A tyrosine in a surface loop was the landmark of the site, ringed by residues from all three CDRs of the starting nanobody (VHH). The target was a jacalin-type lectin domain-containing protein from Caryophyllales, possibly represented by just one domain. Every structure and binding outcome described here was computed, and none was measured.

Target sequence: MAQAIAQKHMTEQYGPYGSQCPENYSFKLQEGESIKEVIVRHGFIVDAIGFVVAKPCGGTYTKMFGGTCGNESKIVLKCGEKITRISGTYGNYVYQGGQCLIATMKIHTNLCPNGYGPFGQGKGIEGTAKDFSSPCTLDGPIVGVFGRHHNYLESVGIFVEKKDCPCA

Starting nanobody: QVQLQESGGGLVQAGGSLRLSCAASGSIDSLEFVGWYRQAPGKQRELVAVIGRVRIFYADSVKGRFTISRDNAKNTVYLQMDSLRPEDTAVYYCNAVVDVHLVEDYWGQGTQVTVSS

The predicted pose of the binder on its target:
Amino acid sequence: MAQAIAQKHMTEQYGPYGSQCPENYSFKLQEGESIKEVIVRHGFIVDAIGFVVAKPCGGTYTKMFGGTCGNESKIVLKCGEKITRISGTYGNYVYQGGQCLIATMKIHTNLCPNGYGPFGQGKGIEGTAKDFSSPCTLDGPIVGVFGRHHNYLESVGIFVEKKDCPCA
Amino acid sequence: QVQLQESGGGLVQAGGSLRLSCAASGSIDSLEFVGWYRQAPGKQRELVAVIGRVRIFYADSVKGRFTISRDNAKNTVYLQMDSLRPEDTAVYYCNAVVDVHLVEDYWGQGTQVTVSS
Repeated sequence: MAQAIAQKHMTEQYGPYGSQCPENYSFKLQEGESIKEVIVRHGFIVDAIGFVVAKPCGGTYTKMFGGTCGNESKIVLKCGEKITRISGTYGNYVYQGGQCLIATMKIHTNLCPNGYGPFGQGKGIEGTAKDFSSPCTLDGPIVGVFGRHHNYLESVGIFVEKKDCPCA
Repeated sequence: QVQLQESGGGLVQAGGSLRLSCAASGSIDSLEFVGWYRQAPGKQRELVAVIGRVRIFYADSVKGRFTISRDNAKNTVYLQMDSLRPEDTAVYYCNAVVDVHLVEDYWGQGTQVTVSS
């Protein structure tokens, strides 16, 4: 008895963290795609986040959100490694007219639960930067991001794609 | 390769004024920002004021009381502190930023400001 496979797609969102001004970017993996690398550009604060994505038929593409300045750090994900959480700080950056933005960030995975990073030094933030941490998603990995960006990463949220219990 | 020398700190009664100076020397032509931070005992260092080529920024706690200015002929940045309060007591540090993206900045050794009640 073959049952038609429903295109069931339960996407949860967490965040965005940082600026609460209107969002202007969104990215989510398409069917069969996987994240191979996470790219963070950073200096005093976080300039950009990006991903190298493997397509199901071979080949890769890169998506970057934020500016092109700062130092580049790359996380090459290992076999079976999935992004499970993001954490960091945000606040008003004095060198950009007080613009609220992501000041520091860590990328957590099932193989690195304490997180890669921190990226960004959190310098130039007025007062005390505010902490953020997304929920841990061991049973449904992060499949995308959304938020606001220009020359810096102003906010970041995550898409998590949860599956029903295994259906054998 | 930038040296910063602060001066002008001291003891002052509440309601009084002080003027801090930060003299810069060395490879100063490319500085993007110069500013003042302060650190009270047991607290984190916090921003006070920053002056760039076009823009000035003040922390909310000092707006209307402190004024940052620059004398390019003397390569000196000043912090005029008026209406001083005991909570302004701290070591004040000058900071010079060459490039916020490449994490290149320089710090002075600090000058003590003590505001008695």

Numbering ran sequentially along each chain, without an antibody scheme. The loop tyrosine, target Y95, lay against binder F33, V50, V97 and V100, while binder CDR3 also covered target F44 and reached K123. Each step introduced one binder mutation into the template, the best design up to that point.

## Step 1: F57->E

F57->E, in CDR2, was predicted to impair binding, and the starting design remained the template. The phenylalanine had rested against target V94 and E126, whereas the variant could not be placed reliably on the target. Glutamate probably suited neither neighbor, offering little nonpolar surface to the valine and a like charge to E126.

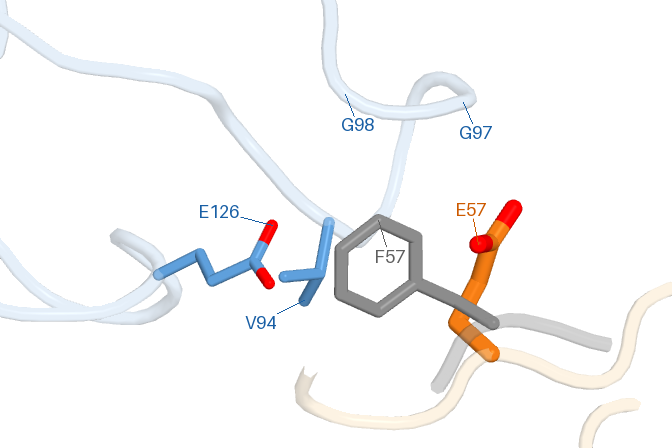
F57->E near target V94, G97, G98 and E126, with the old side chain in gray, the new one in orange and target residues in blue. These views use one predicted model apiece and draw its polar contacts as dashes; only those that persist from model to model count as bonds in the text.

## Step 2: D105->I

With D105->I in CDR3, predicted binding was weaker, so the mutation was dropped. The aspartate had formed a salt bridge with target K123 and lain against F44. No dependable pose emerged for the variant. Isoleucine could in principle pack on an aromatic ring but cannot pair with lysine, which suggested that the charge mattered.

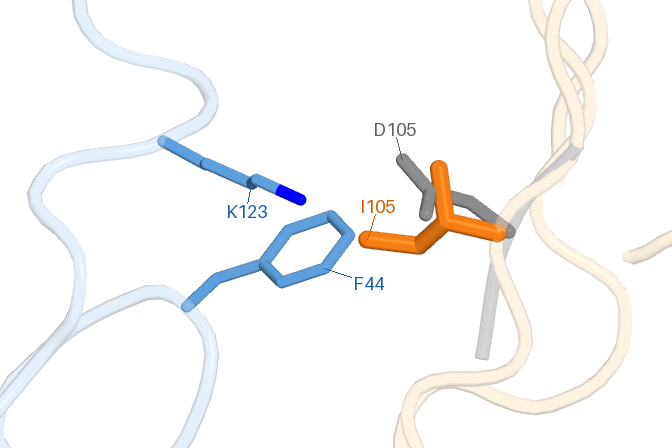
D105->I beside target F44 and K123, with the variant laid onto the earlier design's pose.

## Step 3: V100->R

The V100->R variant was predicted to bind more tightly and became the template. The CDR3 valine had simply packed against target F44 and Y95. Arginine kept that packing and hydrogen-bonded to the backbone of Y95, while its own backbone formed a hydrogen bond with that of F44. Elsewhere, binder V50 came against target V94, and binder F57 against G97 and G98.

Arginine has a long aliphatic stem that can lie along aromatic rings and a tip that donates hydrogen bonds. That combination plausibly suited a patch where rings sat beside accessible polar groups.

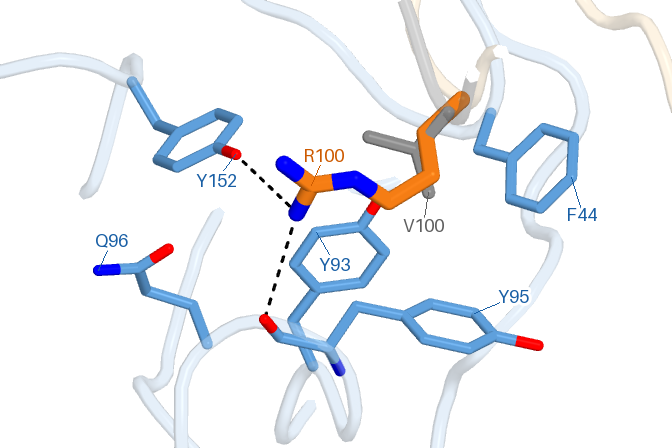
V100->R among target F44, Y93, Y95, Q96 and Y152.

## Step 4: F33->Y

F33->Y, in CDR1, weakened the modelled interaction and was not kept. The phenylalanine had packed on target Y95, and the position of the variant on the target was uncertain. Tyrosine adds only a hydroxyl, so the site may have lacked either room or a hydrogen-bonding partner for it.

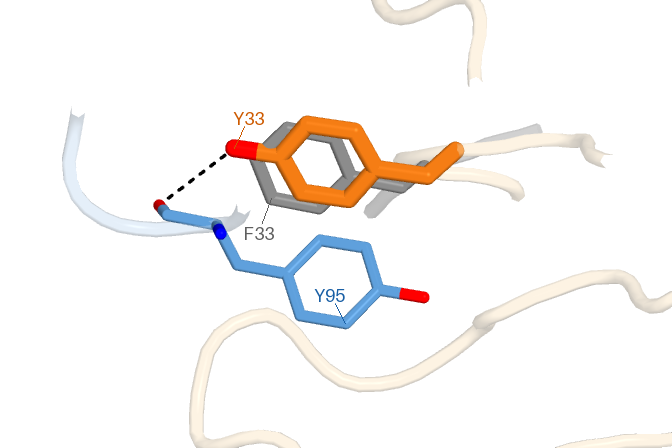
F33->Y next to target Y95.

## Step 5: F33->L

Predicted binding was much weaker with F33->L, and the template retained its phenylalanine. The contact with target Y95 gave way to a complex that could not be modelled with confidence. Leucine is nonpolar but smaller and lacks a flat ring. Taken with the tyrosine result, this suggested a preference for an aromatic face without a polar edge.

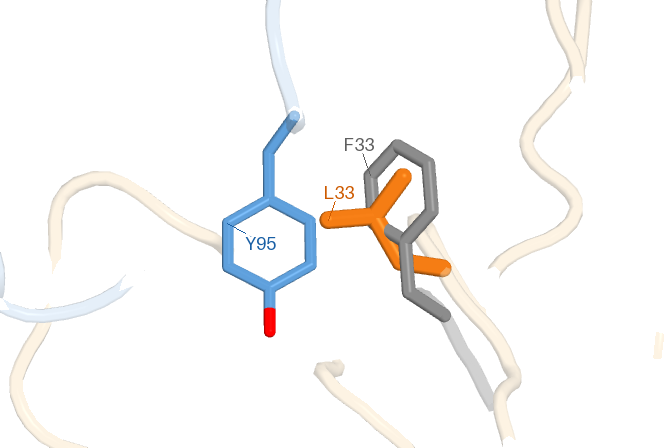
F33->L next to target Y95.

## Step 6: D99->Q

The CDR3 mutation D99->Q was predicted to impair binding severely and was discarded. The aspartate had only grazed target F44, and the variant had no reliable pose, so the contacts did not explain a loss this large. A role in shaping CDR3 was possible but not shown.

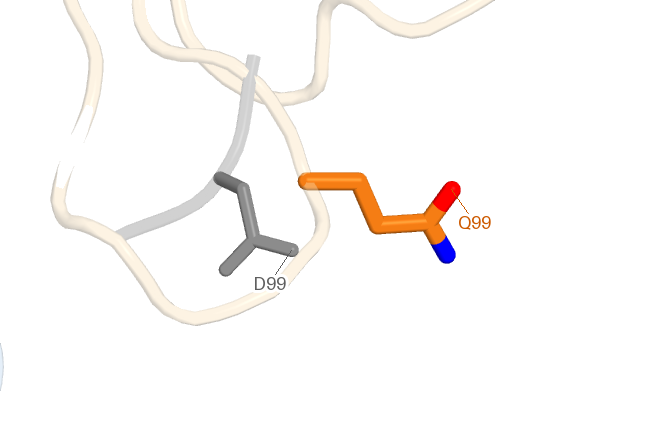
D99->Q, with the variant laid onto the earlier design's pose and no target residue near enough to draw.

## Step 7: H101->M

The modelled interaction became weaker with H101->M, leaving the template unchanged. In the template, this CDR3 histidine hydrogen-bonded to target D47 and packed against C69 and Y152. The variant's binding mode was unresolved. Methionine offers nonpolar bulk but no side-chain donor for an aspartate, so the position probably benefited from a ring able to both pack and hydrogen-bond.

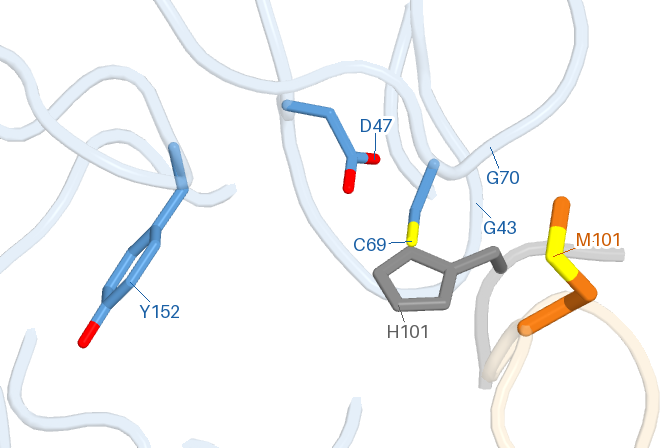
H101->M among target G43, D47, C69, G70 and Y152.

## Step 8: N95->S

A variant carrying N95->S, at the base of binder CDR3, was predicted to bind more weakly and was set aside. The asparagine had made only marginal contact with target Y95, and the serine variant found no convincing pose. So faint a contact gave no clear reason for the decline.

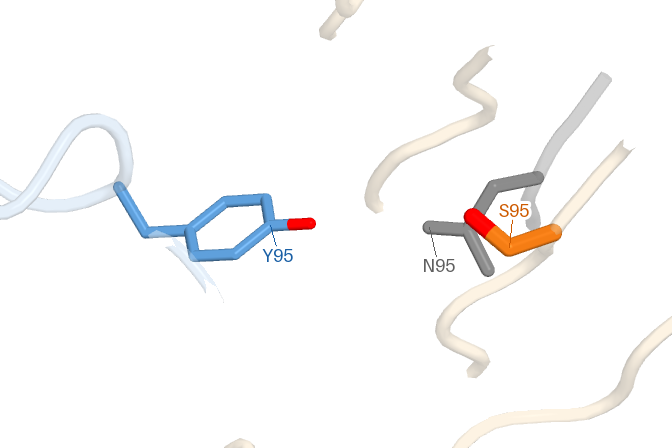
Binder N95->S near target Y95.

## Step 9: V97->I

For V97->I, predicted binding was far weaker, and valine stayed in the template. This CDR3 residue had packed against both target F44 and Y95; with isoleucine, the nanobody was no longer docked with confidence. The two side chains differ by a single methylene, which suggested a snug fit with little space for extra bulk.

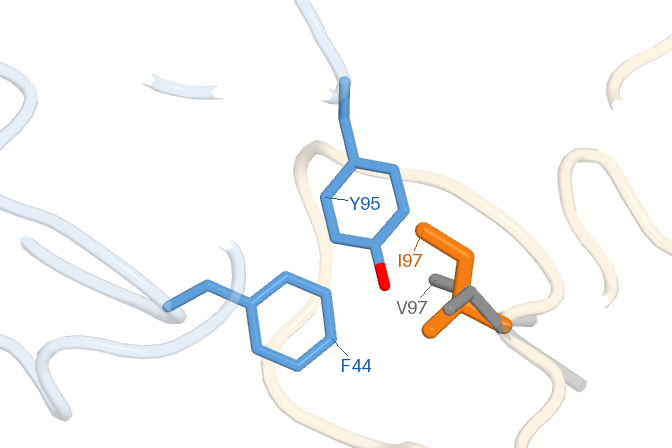
V97->I beside target F44 and Y95.

## Step 10: D105->S

D105->S made the modelled interaction much weaker and was not carried forward. The template's aspartate paired with target K123 and touched F44, but no trustworthy arrangement was obtained with serine. Being short and neutral, serine presumably replaced neither the salt bridge nor the packing.

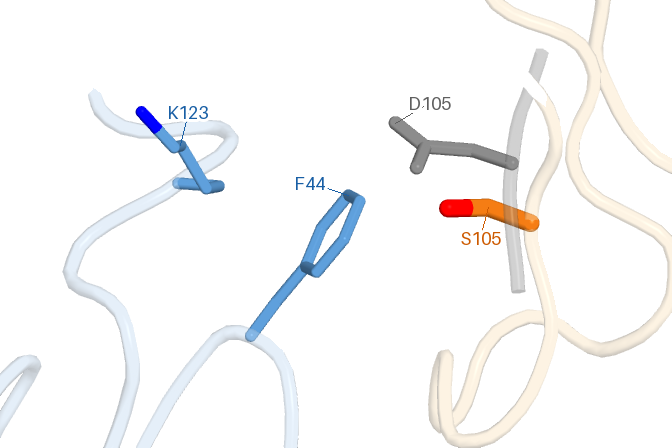
D105->S beside target F44 and K123.

## Step 11: Y58->F

The CDR2 variant Y58->F was predicted to bind much more weakly, so the template stood. The tyrosine had merely brushed target E126, and the variant's pose was uncertain. The interface contacts did not account for the cost of removing this hydroxyl, which may have served within the nanobody itself.

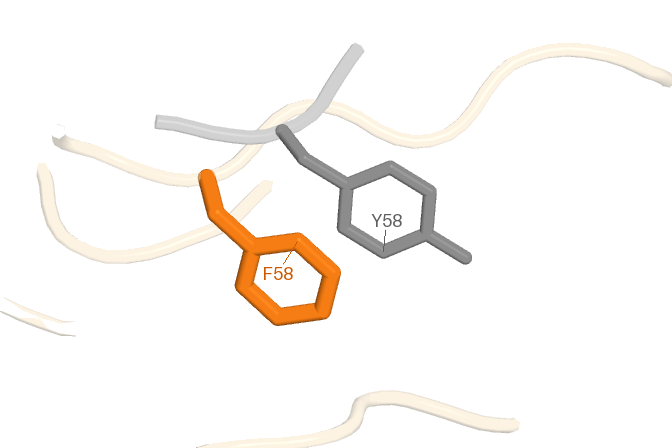
Y58->F, with no target residue close enough to be drawn.

## Step 12: D105->N

D105->N was predicted to impair binding greatly and was also dropped. Asparagine nearly matches aspartate in shape but cannot form its salt bridge with target K123, and the variant lacked a credible pose. All three neutral replacements had now fared worse, pointing to the negative charge as the important feature. Isoleucine may have cost least because it could still offer nonpolar surface to target F44.

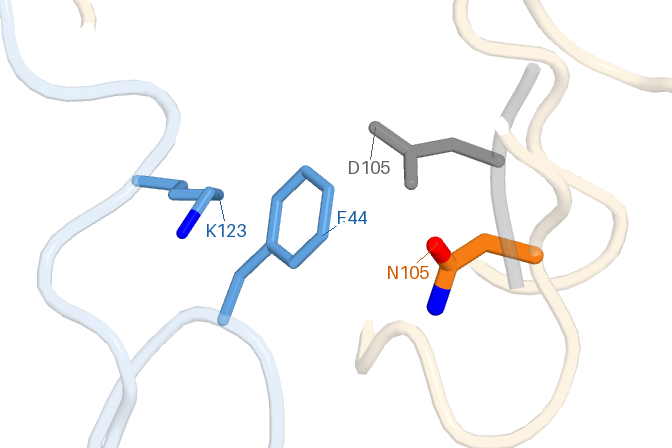
D105->N beside target F44 and K123.

## Step 13: D29->E

Predicted binding was stronger with D29->E, which joined V100->R in the template. Neither the old nor the new CDR1 side chain made a persistent contact with the target. The mutation lengthened the side chain while preserving its charge, and the contacts left the gain unexplained.

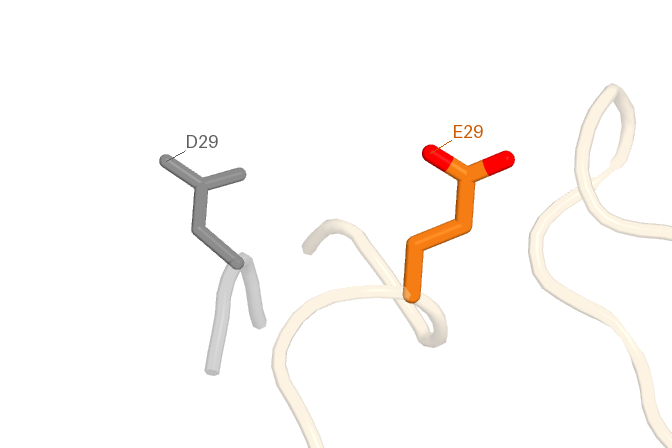
D29->E, with the old binder laid onto the new pose and no target residue near enough to draw.

## Step 14: V103->G

V103->G was predicted to improve binding and was added to the template. The CDR3 valine had packed against target G43, F44 and Q121. Glycine gave up that packing and instead hydrogen-bonded to Q121 through its backbone.

Its neighbors also gained contacts: the backbone of binder L102 hydrogen-bonded to target N71, binder R100 packed on Y93, and binder D105 packed on K123. Meanwhile, binder V50 lost target V94, and binder F57 lost G97 and G98. Removing a branched side chain probably gave CDR3 the room and flexibility to settle against the target, outweighing the losses in CDR2.

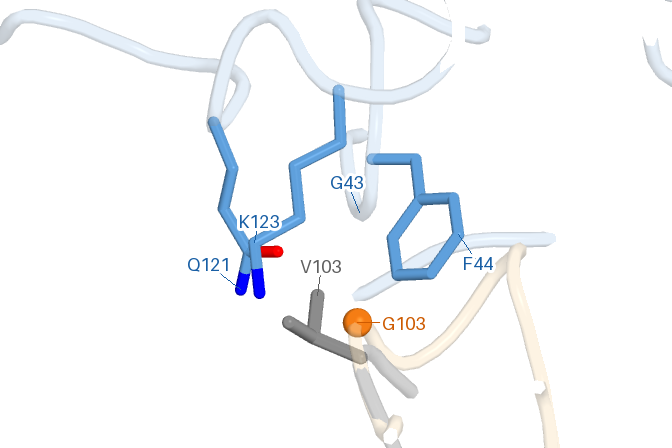
V103->G among target G43, F44, Q121 and K123.

## Step 15: R100->Y

With R100->Y, the modelled interaction was far weaker, and arginine was retained. In this template the arginine packed on target F44, Y93 and Y95, shared a backbone hydrogen bond with F44, and hydrogen-bonded to Y152. Tyrosine still packed on those aromatic residues, added packing and a hydrogen bond with Q96, and bonded to Y93 through a backbone contact. The hydrogen bonds to F44 and Y152, however, disappeared.

Binder H101 also lost its hydrogen bond to target D47 and its packing on Y152, and binder D105 no longer packed on K123. The rigid ring apparently made local contacts at the expense of the rest of the loop. Compared with both valine and tyrosine, arginine seemed to offer the better mix of reach, flexibility and hydrogen bonding.

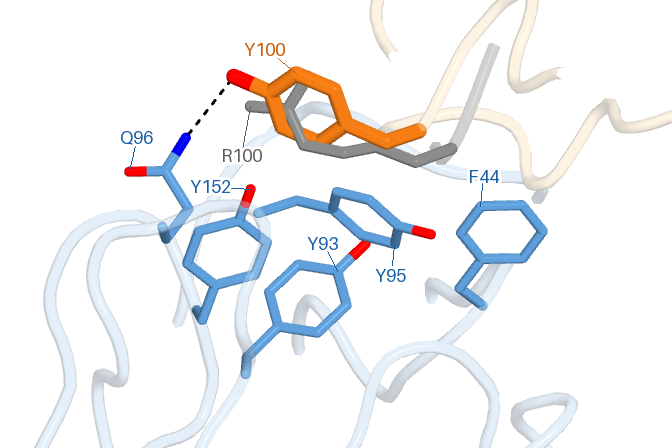
R100->Y among target F44, Y93, Y95, Q96 and Y152.

## Step 16: N95->D

The N95->D variant was predicted to bind more weakly and was not adopted. Where the binder's asparagine had just skimmed target Y95, aspartate formed a salt bridge with K123, and binder Y37 and W107 also came against that lysine. Binder R100, however, lost its backbone hydrogen bond with target F44 and its packing on Y93.

The new ion pair may have shifted CDR3 from a better position, and K123 already had a partner in binder D105. Because serine had also fared worse, asparagine possibly helped to support the loop.

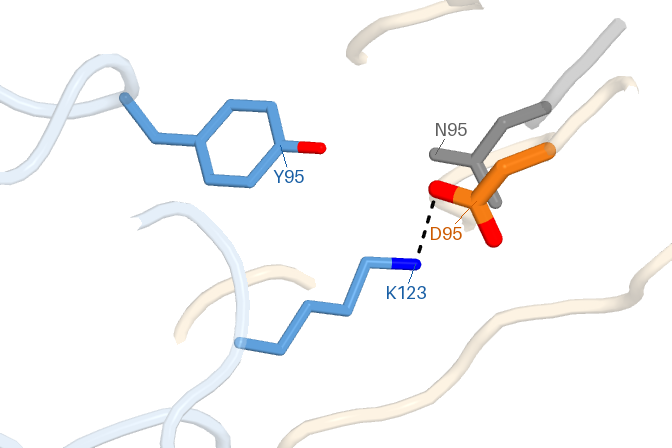
Binder N95->D near target Y95 and K123.

## Final design

The best design overall was the template from step 14, carrying D29->E, V100->R and V103->G. It was predicted to bind far more tightly than the starting nanobody, and its interface was modelled with confidence.

Final nanobody: QVQLQESGGGLVQAGGSLRLSCAASGSIESLEFVGWYRQAPGKQRELVAVIGRVRIFYADSVKGRFTISRDNAKNTVYLQMDSLRPEDTAVYYCNAVVDRHLGEDYWGQGTQVTVSS

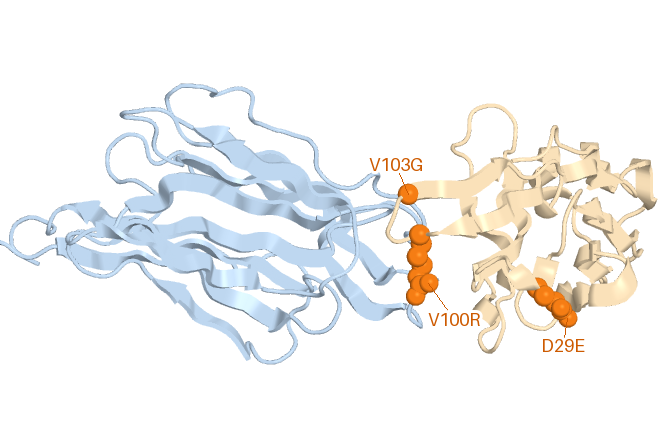
The whole final complex, with the target in pale blue, the binder in pale orange and side chains that differed from the start as orange spheres.

## What the predictions favored

The predictions favored close, largely nonpolar packing around target F44, V94 and Y95, with phenylalanine at binder positions 33 and 57 and a compact valine at 97. Binder L47 and V50 added packing and Y37 hydrogen-bonded to target Y95, although these three were never varied.

In CDR3, the preferred residues were a long, flexible arginine at 100 to span the target's aromatic residues, histidine at 101 for target D47 and Y152, glycine at 103 for backbone contact with Q121, and a negative charge at 105 for K123. Glutamate at binder position 29 was favored for reasons that remained unclear.

The changes to avoid, by these predictions, were an acid at 57, a hydroxyl or loss of the ring at 33, extra bulk at 97, tyrosine at 100, methionine at 101 and a neutral residue at 105. Binder Y58, N95 and D99 were best left alone despite their faint contacts, and a new salt bridge or hydrogen bond was not favored when it cost CDR3 its existing hold on the target.